Researcher: The target is CdaR, a transcriptional activator of carbohydrate diacid genes from Eubacteriales. The site is a run of oily helix surface, interrupted by aromatic rings and bordered by both acidic and basic side chains. A binder has to cover the grease without stranding the charges. What helps it do that? Here are the sequences, the second being a 67-residue minibinder.
Target: MKENVTFYRDLVVDHMLICYKREVDLQRLIPEKVDYLYRLDEEKKLDFVHTLFCYADHGFDMSETAKVLHIHYNTLKYRITRIQELTGFNLHVPGRCAELLIIKRILLLLGRPID
Starting binder: DEELFDLALQALRFAIDYYSRGNPTEEEIRKFARISAKALRSAFPGEESDEELERRLRRAFYRLREQ

Predicted structure:
Amino acid sequence: MKENVTFYRDLVVDHMLICYKREVDLQRLIPEKVDYLYRLDEEKKLDFVHTLFCYADHGFDMSETAKVLHIHYNTLKYRITRIQELTGFNLHVPGRCAELLIIKRILLLLGRPID
Amino acid sequence: DEELFDLALQALRFAIDYYSRGNPTEEEIRKFARISAKALRSAFPGEESDEELERRLRRAFYRLREQ
């Protein structure tokens, strides 16, 4: 039996975004900082987009994120620091993790690669 | 039910801020609030009309911007 609480919350967000997609250009909801990160990954053959959203998926838990990505903790620490420096993104403020998860769902609806 | 409204309000604020690049017009605020109200009523039918819910979302959005 699926968890109704998780499904309920995800369903609400997804439904709202689908309704937005019918009436507005959903790409305009993607922060420029995220688009910049995509360009950096492509240009410099990096994995920063994947790292950022994996980090958000795990509630900004450094140890768990490093395990899931199969990298050393110190490598993850370096990547997170560099992401913040390159984008000017301040990740560790209230609400940022939830904001990134909404952005992730938009990216998925647009068919943009995250992995 | 109040958690649902708060979630919708957070999504609405995010959408307006990024779509308008932090400078929303009244027309944009109304548009996003209307879409959000219809989406919530579609997913969770209730006694509140689409228009009543839209107004409630708009009022809450403006209150957040005043703080």
């Amino acid at each position: 039996m699926k968890e109704n609480v998780t499904f309920y919350r995800d369903l609400v967000v997804d439904h709202m975004l689908i309704c937005y997609k019918r009436e507005v250009d959903l790409q305009r909801l993607i922060p420029e900082k995220v688009d910049y990160l995509y360009r950096l990954d492509e240009e410099k053959k990096l994995d920063f987009v994947h790292t950022l959203f994996c980090y958000a998926d795990h509630g900004f838990d450094m140890s768990e994120t490093a395990k899931v990505l199969h990298i050393h903790y110190n490598t993850l620490k370096y990547r997170i620091t560099r992401i913040q420096e390159l984008t000017g993104f301040n990740l560790h403020v209230p609400g940022r993790c939830a904001e990134l998860l909404i952005i992730k769902r938009i990216l998925l609806l647009l068919g943009r690669p995250i992995d | 039910d109040e958690e649902l409204f708060d979630l919708a309000l957070q999504a609405l604020r995010f959408a307006i801020d990024y779509y308008s690049r932090g400078n929303p017009t009244e027309e944009e605020i109304r548009k996003f609030a209307r879409i959000s109200a219809k989406a919530l009523r579609s997913a969770f039918p209730g006694e509140e009309s689409d228009e009543e819910l839209e107004r409630r979302l708009r009022r809450a959005f403006y209150r957040l911007r005043e703080q």

Modeller: Everything I can say, structures and binding changes alike, is a model's prediction, not an observation. In the starting pose, binder helix 1 lies along target residues such as Val13, Met16, Leu29 and Ile102. Binder helix 2 covers Cys19, Tyr20 and Glu23. The starting binder is the first parent, and a variant replaces it only if predicted to bind better.

Researcher: Take three mutations together: tryptophan in place of Ala15, tryptophan in place of Tyr19, and valine in place of Ile35. Ala15 touches the target's Tyr20 and Leu29. Tyr19 lies on Val24, Arg28 and Leu29, and its backbone hydrogen-bonds to Arg28. Ile35, on helix 2, covers Cys19, Tyr20 and Glu23. Tighter or looser predicted binding?

Modeller: Looser, by a wide margin, so the parent stays. The model finds no placement it trusts, so there are no new contacts to read. Two bulky rings in a closely packed helix may be too much, but the three mutations can't be separated.

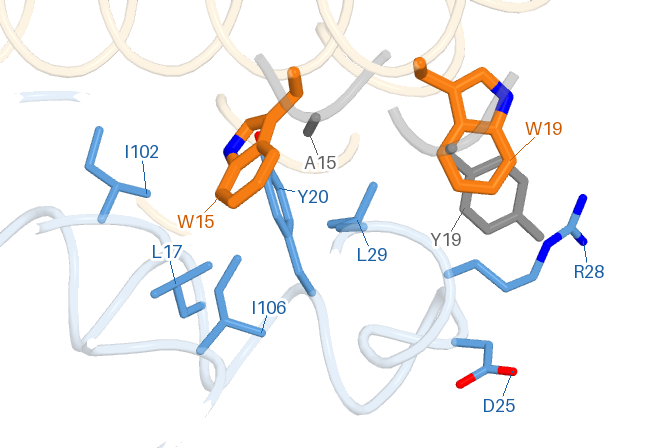
Tryptophan in place of Ala15 and Tyr19 (orange, old side chains gray), near the target's Tyr20, Arg28 and Leu29 (blue). These views use one predicted model apiece and draw its polar contacts as dashes; the text counts only contacts that most of the models share.

Researcher: Now Tyr19 alone, with glutamine in its place. Does that leave the binder predicted to bind better or worse than the parent?

Modeller: Worse, and the parent is kept. Gln19 only grazes Glu23 and Val24, and the contacts with Arg28 and Leu29 are gone. Elsewhere, Tyr18 lets go of Glu99 and Ala11 of Met16, while Leu4, Leu7 and Gln10 pick up new neighbors. The likely reason is that a polar chain without a ring covers this oily patch poorly.

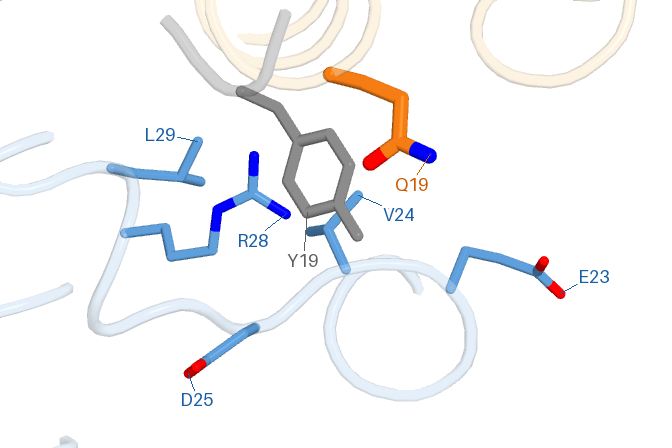
Glutamine in place of Tyr19, with the target's Val24, Arg28 and Leu29.

Researcher: Three more at once: isoleucine in place of Phe14, alanine in place of Tyr19, and glutamate in place of Lys31. Phe14 packs against Glu99, Ile102, Ile103 and Ile106. Tyr19 has the contacts already described. Lys31, on helix 2, touches Glu23 and Val24 and hydrogen-bonds to the backbone of Glu23. Would this variant lose its grip on the target?

Modeller: Yes, the predicted grip loosens greatly, and the parent stands. Again there is no reliable pose. Losing the ring at 19 and reversing the charge at 31 are both plausible causes, but this variant can't divide the blame.

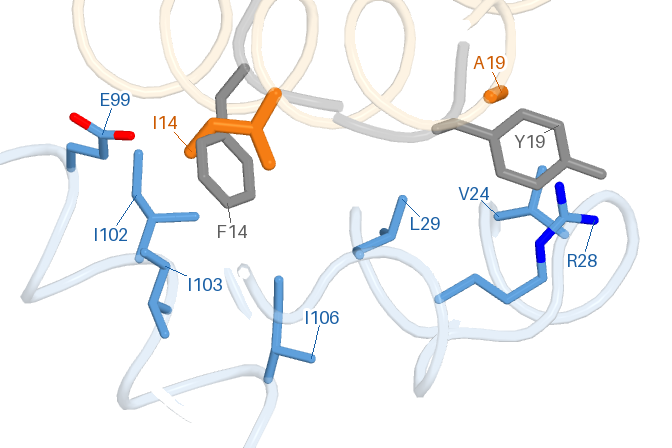
Isoleucine in place of Phe14 and alanine in place of Tyr19, with the target's Leu29, Glu99 and Ile102.

Researcher: Imagine a version that differs from the parent by proline in place of Ala11, glutamate in place of Ala15 and tyrosine in place of Leu40. Ala11 sits on Met16, Ala15 on Tyr20 and Leu29, and Leu40 makes slight contact with Val12. How would its affinity compare?

Modeller: Much lower, by prediction, so the parent is unchanged. No dependable pose comes back. Proline in the middle of a helix usually disrupts it, which may be enough by itself, though the other two mutations remain untested alone.

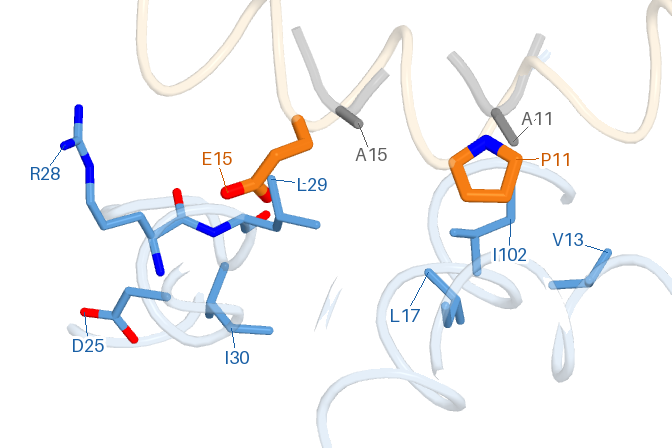
Proline in place of Ala11 and glutamate in place of Ala15, laid onto the earlier design's pose, with the target's Val13, Leu29 and Ile102.

Researcher: Next, leucine in place of Tyr18 on helix 1. The tyrosine lies on Leu29, Pro31 and Glu99, and also hydrogen-bonds to Glu99. Tighter or looser?

Modeller: Tighter, the model predicts, and this variant becomes the parent. Leu18 keeps Leu29 and Pro31, gives up Glu99 and gains Ile103. An oily side chain probably suits these mostly oily neighbors well enough to outweigh the lost hydrogen bond.

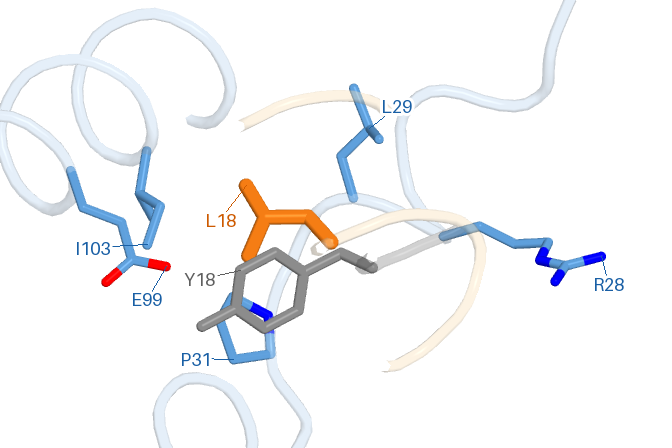
Leucine in place of Tyr18, with the target's Leu29, Pro31, Glu99 and Ile103.

Researcher: On that new parent, put glutamate in place of Lys31, by itself. The lysine touches Glu23 and hydrogen-bonds to its backbone. Better or worse than the parent?

Modeller: Worse, by prediction, and the parent remains. Glu31 now sits close to Glu23, and two negative charges side by side likely repel each other.

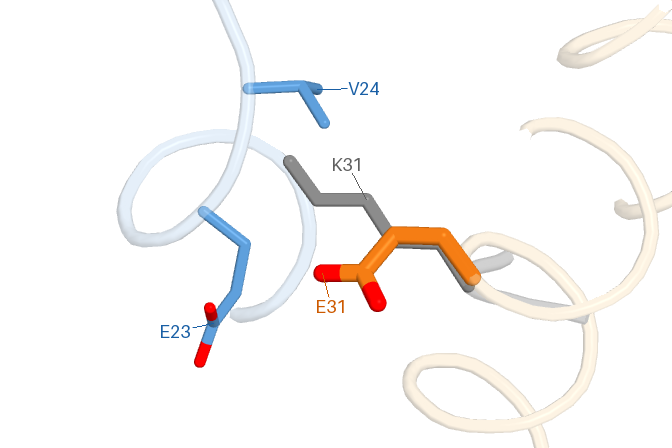
Glutamate in place of Lys31, with the target's Glu23 and Val24.

Researcher: Consider histidine in place of Phe14, isoleucine in place of Ala39 and lysine in place of Arg41. Phe14 now packs on Ala98, Glu99 and Ile102. Ala39 lies on Met16 and Cys19, with its backbone hydrogen-bonded to His15. Arg41 has no lasting contact with the target. If this variant were made, would it lose grip?

Modeller: Yes, and severely, according to the prediction. The parent stays. The model can't place the complex with confidence. A more polar ring at 14 or a bulkier side chain at 39 could each be at fault, and nothing here says which.

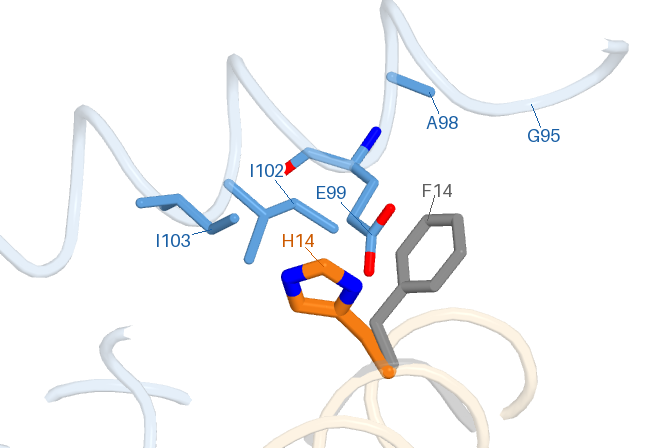
Histidine in place of Phe14, laid onto the earlier design's pose, with the target's Ala98, Glu99 and Ile102.

Researcher: Imagine the parent with one mutation, histidine in place of Leu7, near the start of helix 1. The leucine touches Arg9. How would the affinity compare?

Modeller: Much higher predicted affinity, and this variant is the new parent. His7 keeps Arg9 and adds Val13. Phe14 shifts from Ala98 to Ile103, and Ala39 reaches His15. These are modest changes, and they don't really explain so large a gain.

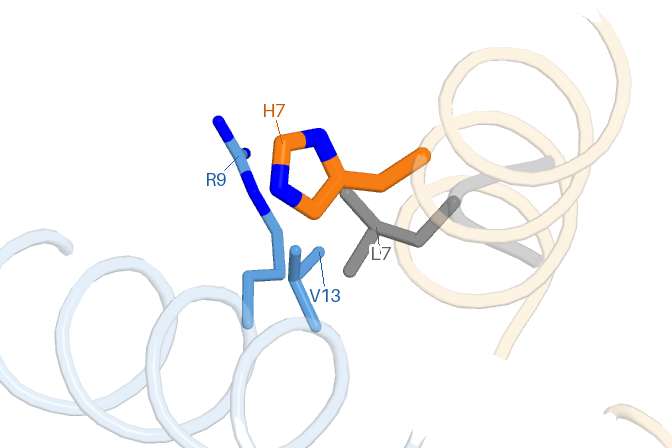
Histidine in place of Leu7, with the target's Arg9 and Val13.

Researcher: Back to Tyr19, this time with alanine in its place and nothing else changed. The tyrosine still covers Val24, Arg28 and Leu29, with its backbone bonded to Arg28. Tighter or looser?

Modeller: Far looser, as predicted, so the parent holds. Ala19 hardly reaches Leu29. His7 also loses Val13, and Lys31 loses Val24. Alanine is probably just too small to fill the space the ring occupied.

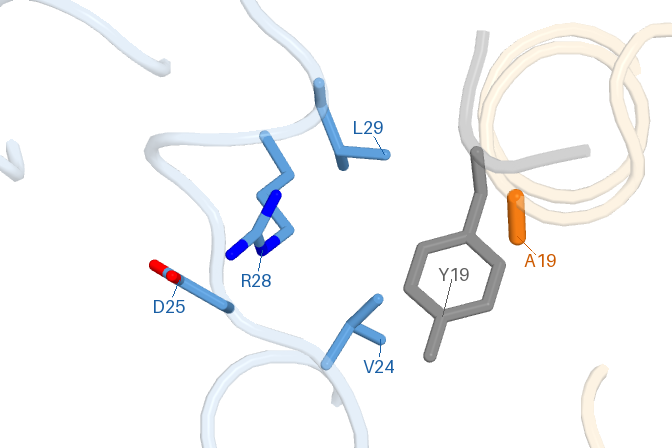
Alanine in place of Tyr19, with the target's Val24, Arg28 and Leu29.

Researcher: Now methionine in place of Leu4, glutamine in place of Lys31 and methionine in place of Phe44, which sits in the loop after helix 2. Leu4 and Phe44 both touch Tyr8. Lys31 touches Glu23 and Val24 and hydrogen-bonds to the backbone of Glu23. Better or worse than the parent?

Modeller: Neither; predicted binding looks about equal, and the parent is kept. Met4 moves to Val12, Gln31 keeps only Val24, and Met44 has no stable contact. His7 loses Val13 too. On contacts alone I'd expect some loss, so the even result isn't explained.

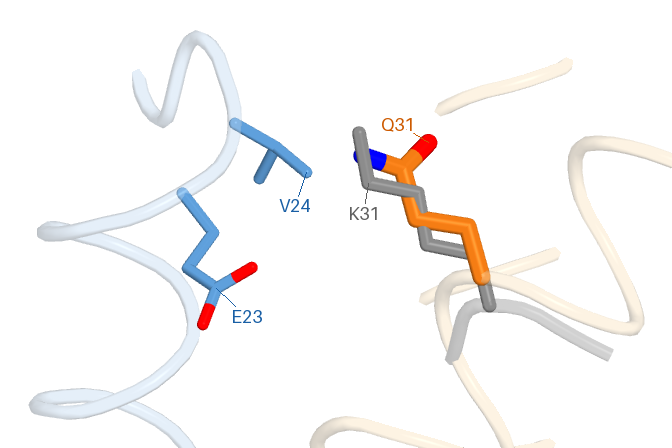
Glutamine in place of Lys31, with the target's Glu23 and Val24.

Researcher: Try isoleucine in place of Phe14, isoleucine in place of Ala43 and tyrosine in place of Phe61. Phe14 packs on Glu99, Ile102 and Ile103. Ala43, late in helix 2, and Phe61, on helix 3, don't touch the target. Would this variant lose grip?

Modeller: No, its predicted grip tightens, and it becomes the parent. Ile14 holds Ala98, Glu99 and Ile102. Ile43 newly covers Leu11, Val12 and His15, while Tyr61 still touches nothing. Leu18 gains Glu99 and Ile103. The added oily surface at 43 is a plausible source, but the three mutations came together.

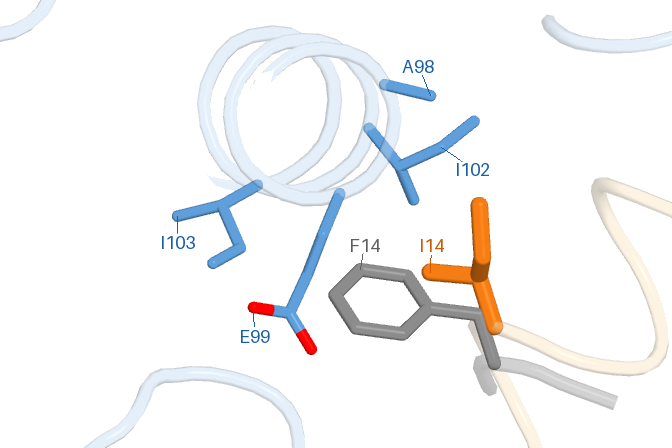
Isoleucine in place of Phe14, with the target's Ala98, Glu99, Ile102 and Ile103.

Researcher: Imagine this parent with valine in place of Ala33, lysine in place of Arg41 and arginine in place of Glu66. None of the three old residues makes steady contact with the target. How would the affinity compare?

Modeller: Comparable, by prediction, and the parent stays. The new residues don't touch the target either, which fits the flat result. Around them, Arg21 gains a salt bridge with Glu32, while Ala39 loses His15 and Leu40 loses Val12.

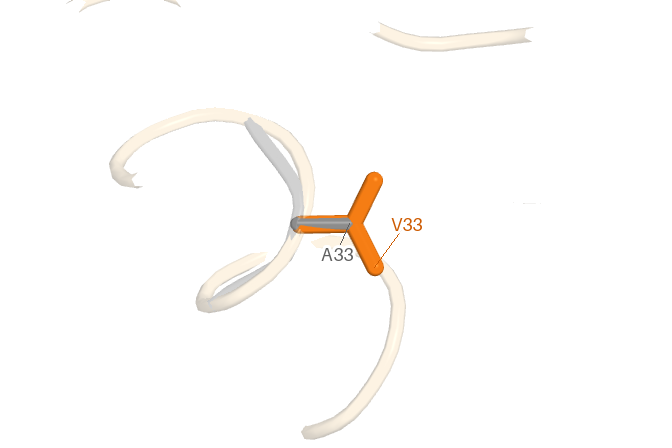
Valine in place of Ala33, with no target residue close enough to be drawn.

Researcher: Next, alanine in place of Leu12, methionine in place of Leu18 and glutamine in place of Arg34. Leu12 brushes Met16 and Tyr20. Leu18 packs on Leu29, Glu99 and Ile103. Arg34, on helix 2, forms a salt bridge with Glu23. Tighter or looser?

Modeller: Much looser in the prediction, so no change of parent. Ala12 brushes the same two residues, Met18 trades Glu99 and Ile103 for Pro31, and Gln34 touches nothing steadily. Ile14 loses Ala98, and the polar contacts of Arg21 with Ile30 and Glu28 with Arg28 vanish. The damage is spread out, and no single mutation can be blamed.

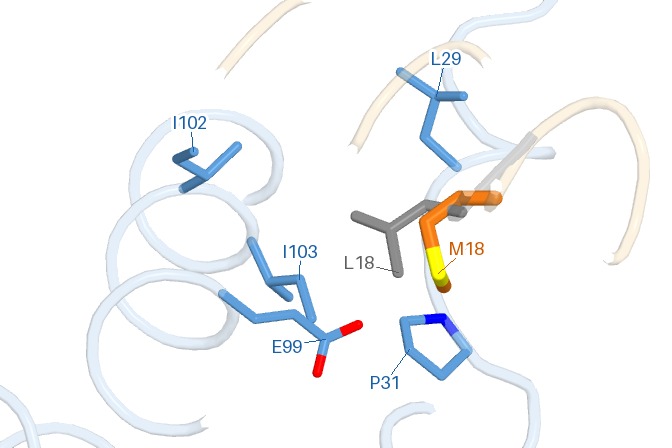
Methionine in place of Leu18, with the target's Leu29, Pro31, Glu99 and Ile103.

Researcher: Put arginine in place of Lys38, a helix 2 residue with no steady contact. Better or worse?

Modeller: Neither; the model puts them about level, and the parent remains. Arg38 forms a salt bridge with Glu23, but the one between the binder's Glu3 and the target's Arg9 disappears. One gained and one lost may roughly cancel.

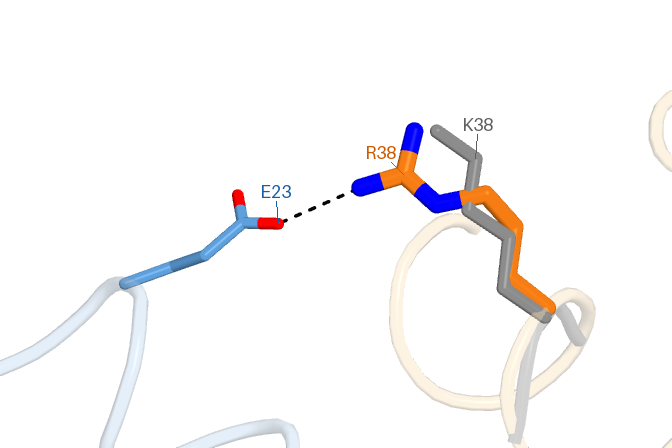
Arginine in place of Lys38, with the target's Glu23.

Researcher: Methionine in place of Phe32, then. The phenylalanine, on helix 2, covers Tyr20 and Val24. Would the binder lose grip?

Modeller: Yes, its grip is predicted to loosen, and the parent is retained. Met32 keeps Tyr20 but drops Val24. Ala8 also loses Met16, and Lys31 its hydrogen bond to the Glu23 backbone. The flat ring probably covers this patch better than a thin, flexible chain.

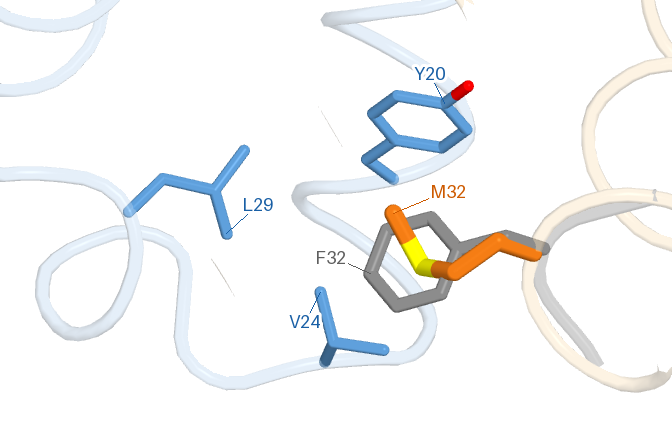
Methionine in place of Phe32, with the target's Tyr20, Val24 and Leu29.

Researcher: Imagine the parent with glutamate in place of Arg34, which removes the salt bridge with Glu23. How does the affinity compare?

Modeller: Roughly unchanged, in the model's estimate, so the parent is kept. Glu34 has no steady contact with the target. Losing a salt bridge would suggest a cost, and the contacts don't show why none appears.

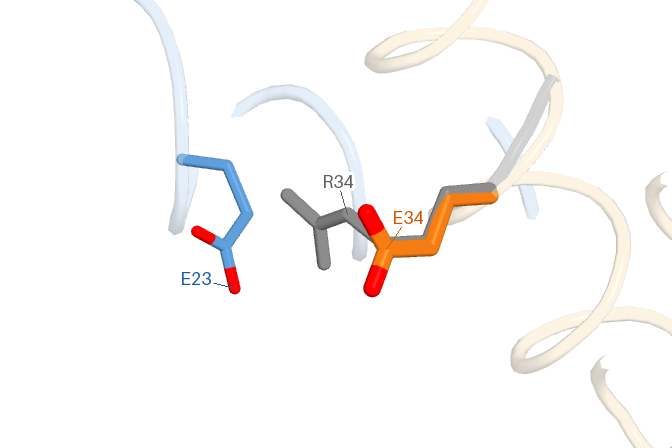
Glutamate in place of Arg34, with the target's Glu23.

Researcher: Which design stands as the best, then?

Modeller: The parent from the isoleucine 14, isoleucine 43 and tyrosine 61 variant, which also carries Leu18 and His7. It is predicted to bind far better than the starting binder.
Final binder: DEELFDHALQALRIAIDLYSRGNPTEEEIRKFARISAKALRSIFPGEESDEELERRLRRAYYRLREQ

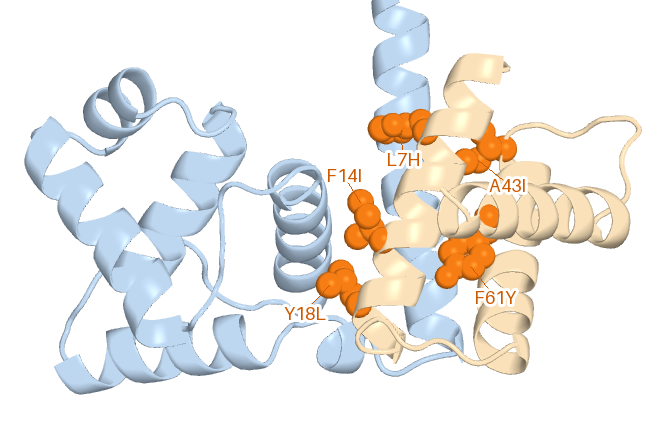
The whole final complex, target pale blue and binder pale orange, with the side chains that differ from the start as orange spheres.

Researcher: So what does this target want from a binder?

Modeller: The predictions favor a large aromatic at 19, over Val24, Arg28 and Leu29. Glutamine and alanine each cost binding there on their own; tryptophan was only seen in company. They also favor phenylalanine over methionine at 32, against Tyr20 and Val24.

At 18, leucine is preferred to tyrosine, beside Leu29 and Ile103. Histidine is strongly preferred to leucine at 7, near Arg9 and Val13, for reasons the contacts leave open. Isoleucine is acceptable at 14 and promising at 43, where it meets Leu11, Val12 and His15, though its share of the gain is unknown.

Researcher: And the charges around Glu23?

Modeller: Avoid an acid at 31, where glutamate alone is predicted to hurt. Lysine suits that spot, and glutamine was tolerated alongside two other mutations. Position 34 looks forgiving, since even glutamate costs nothing there, so a visible salt bridge isn't proof of importance. I'd also be wary of proline at 11, and of tryptophan or glutamate at 15, though each was seen only in a group that failed in the model.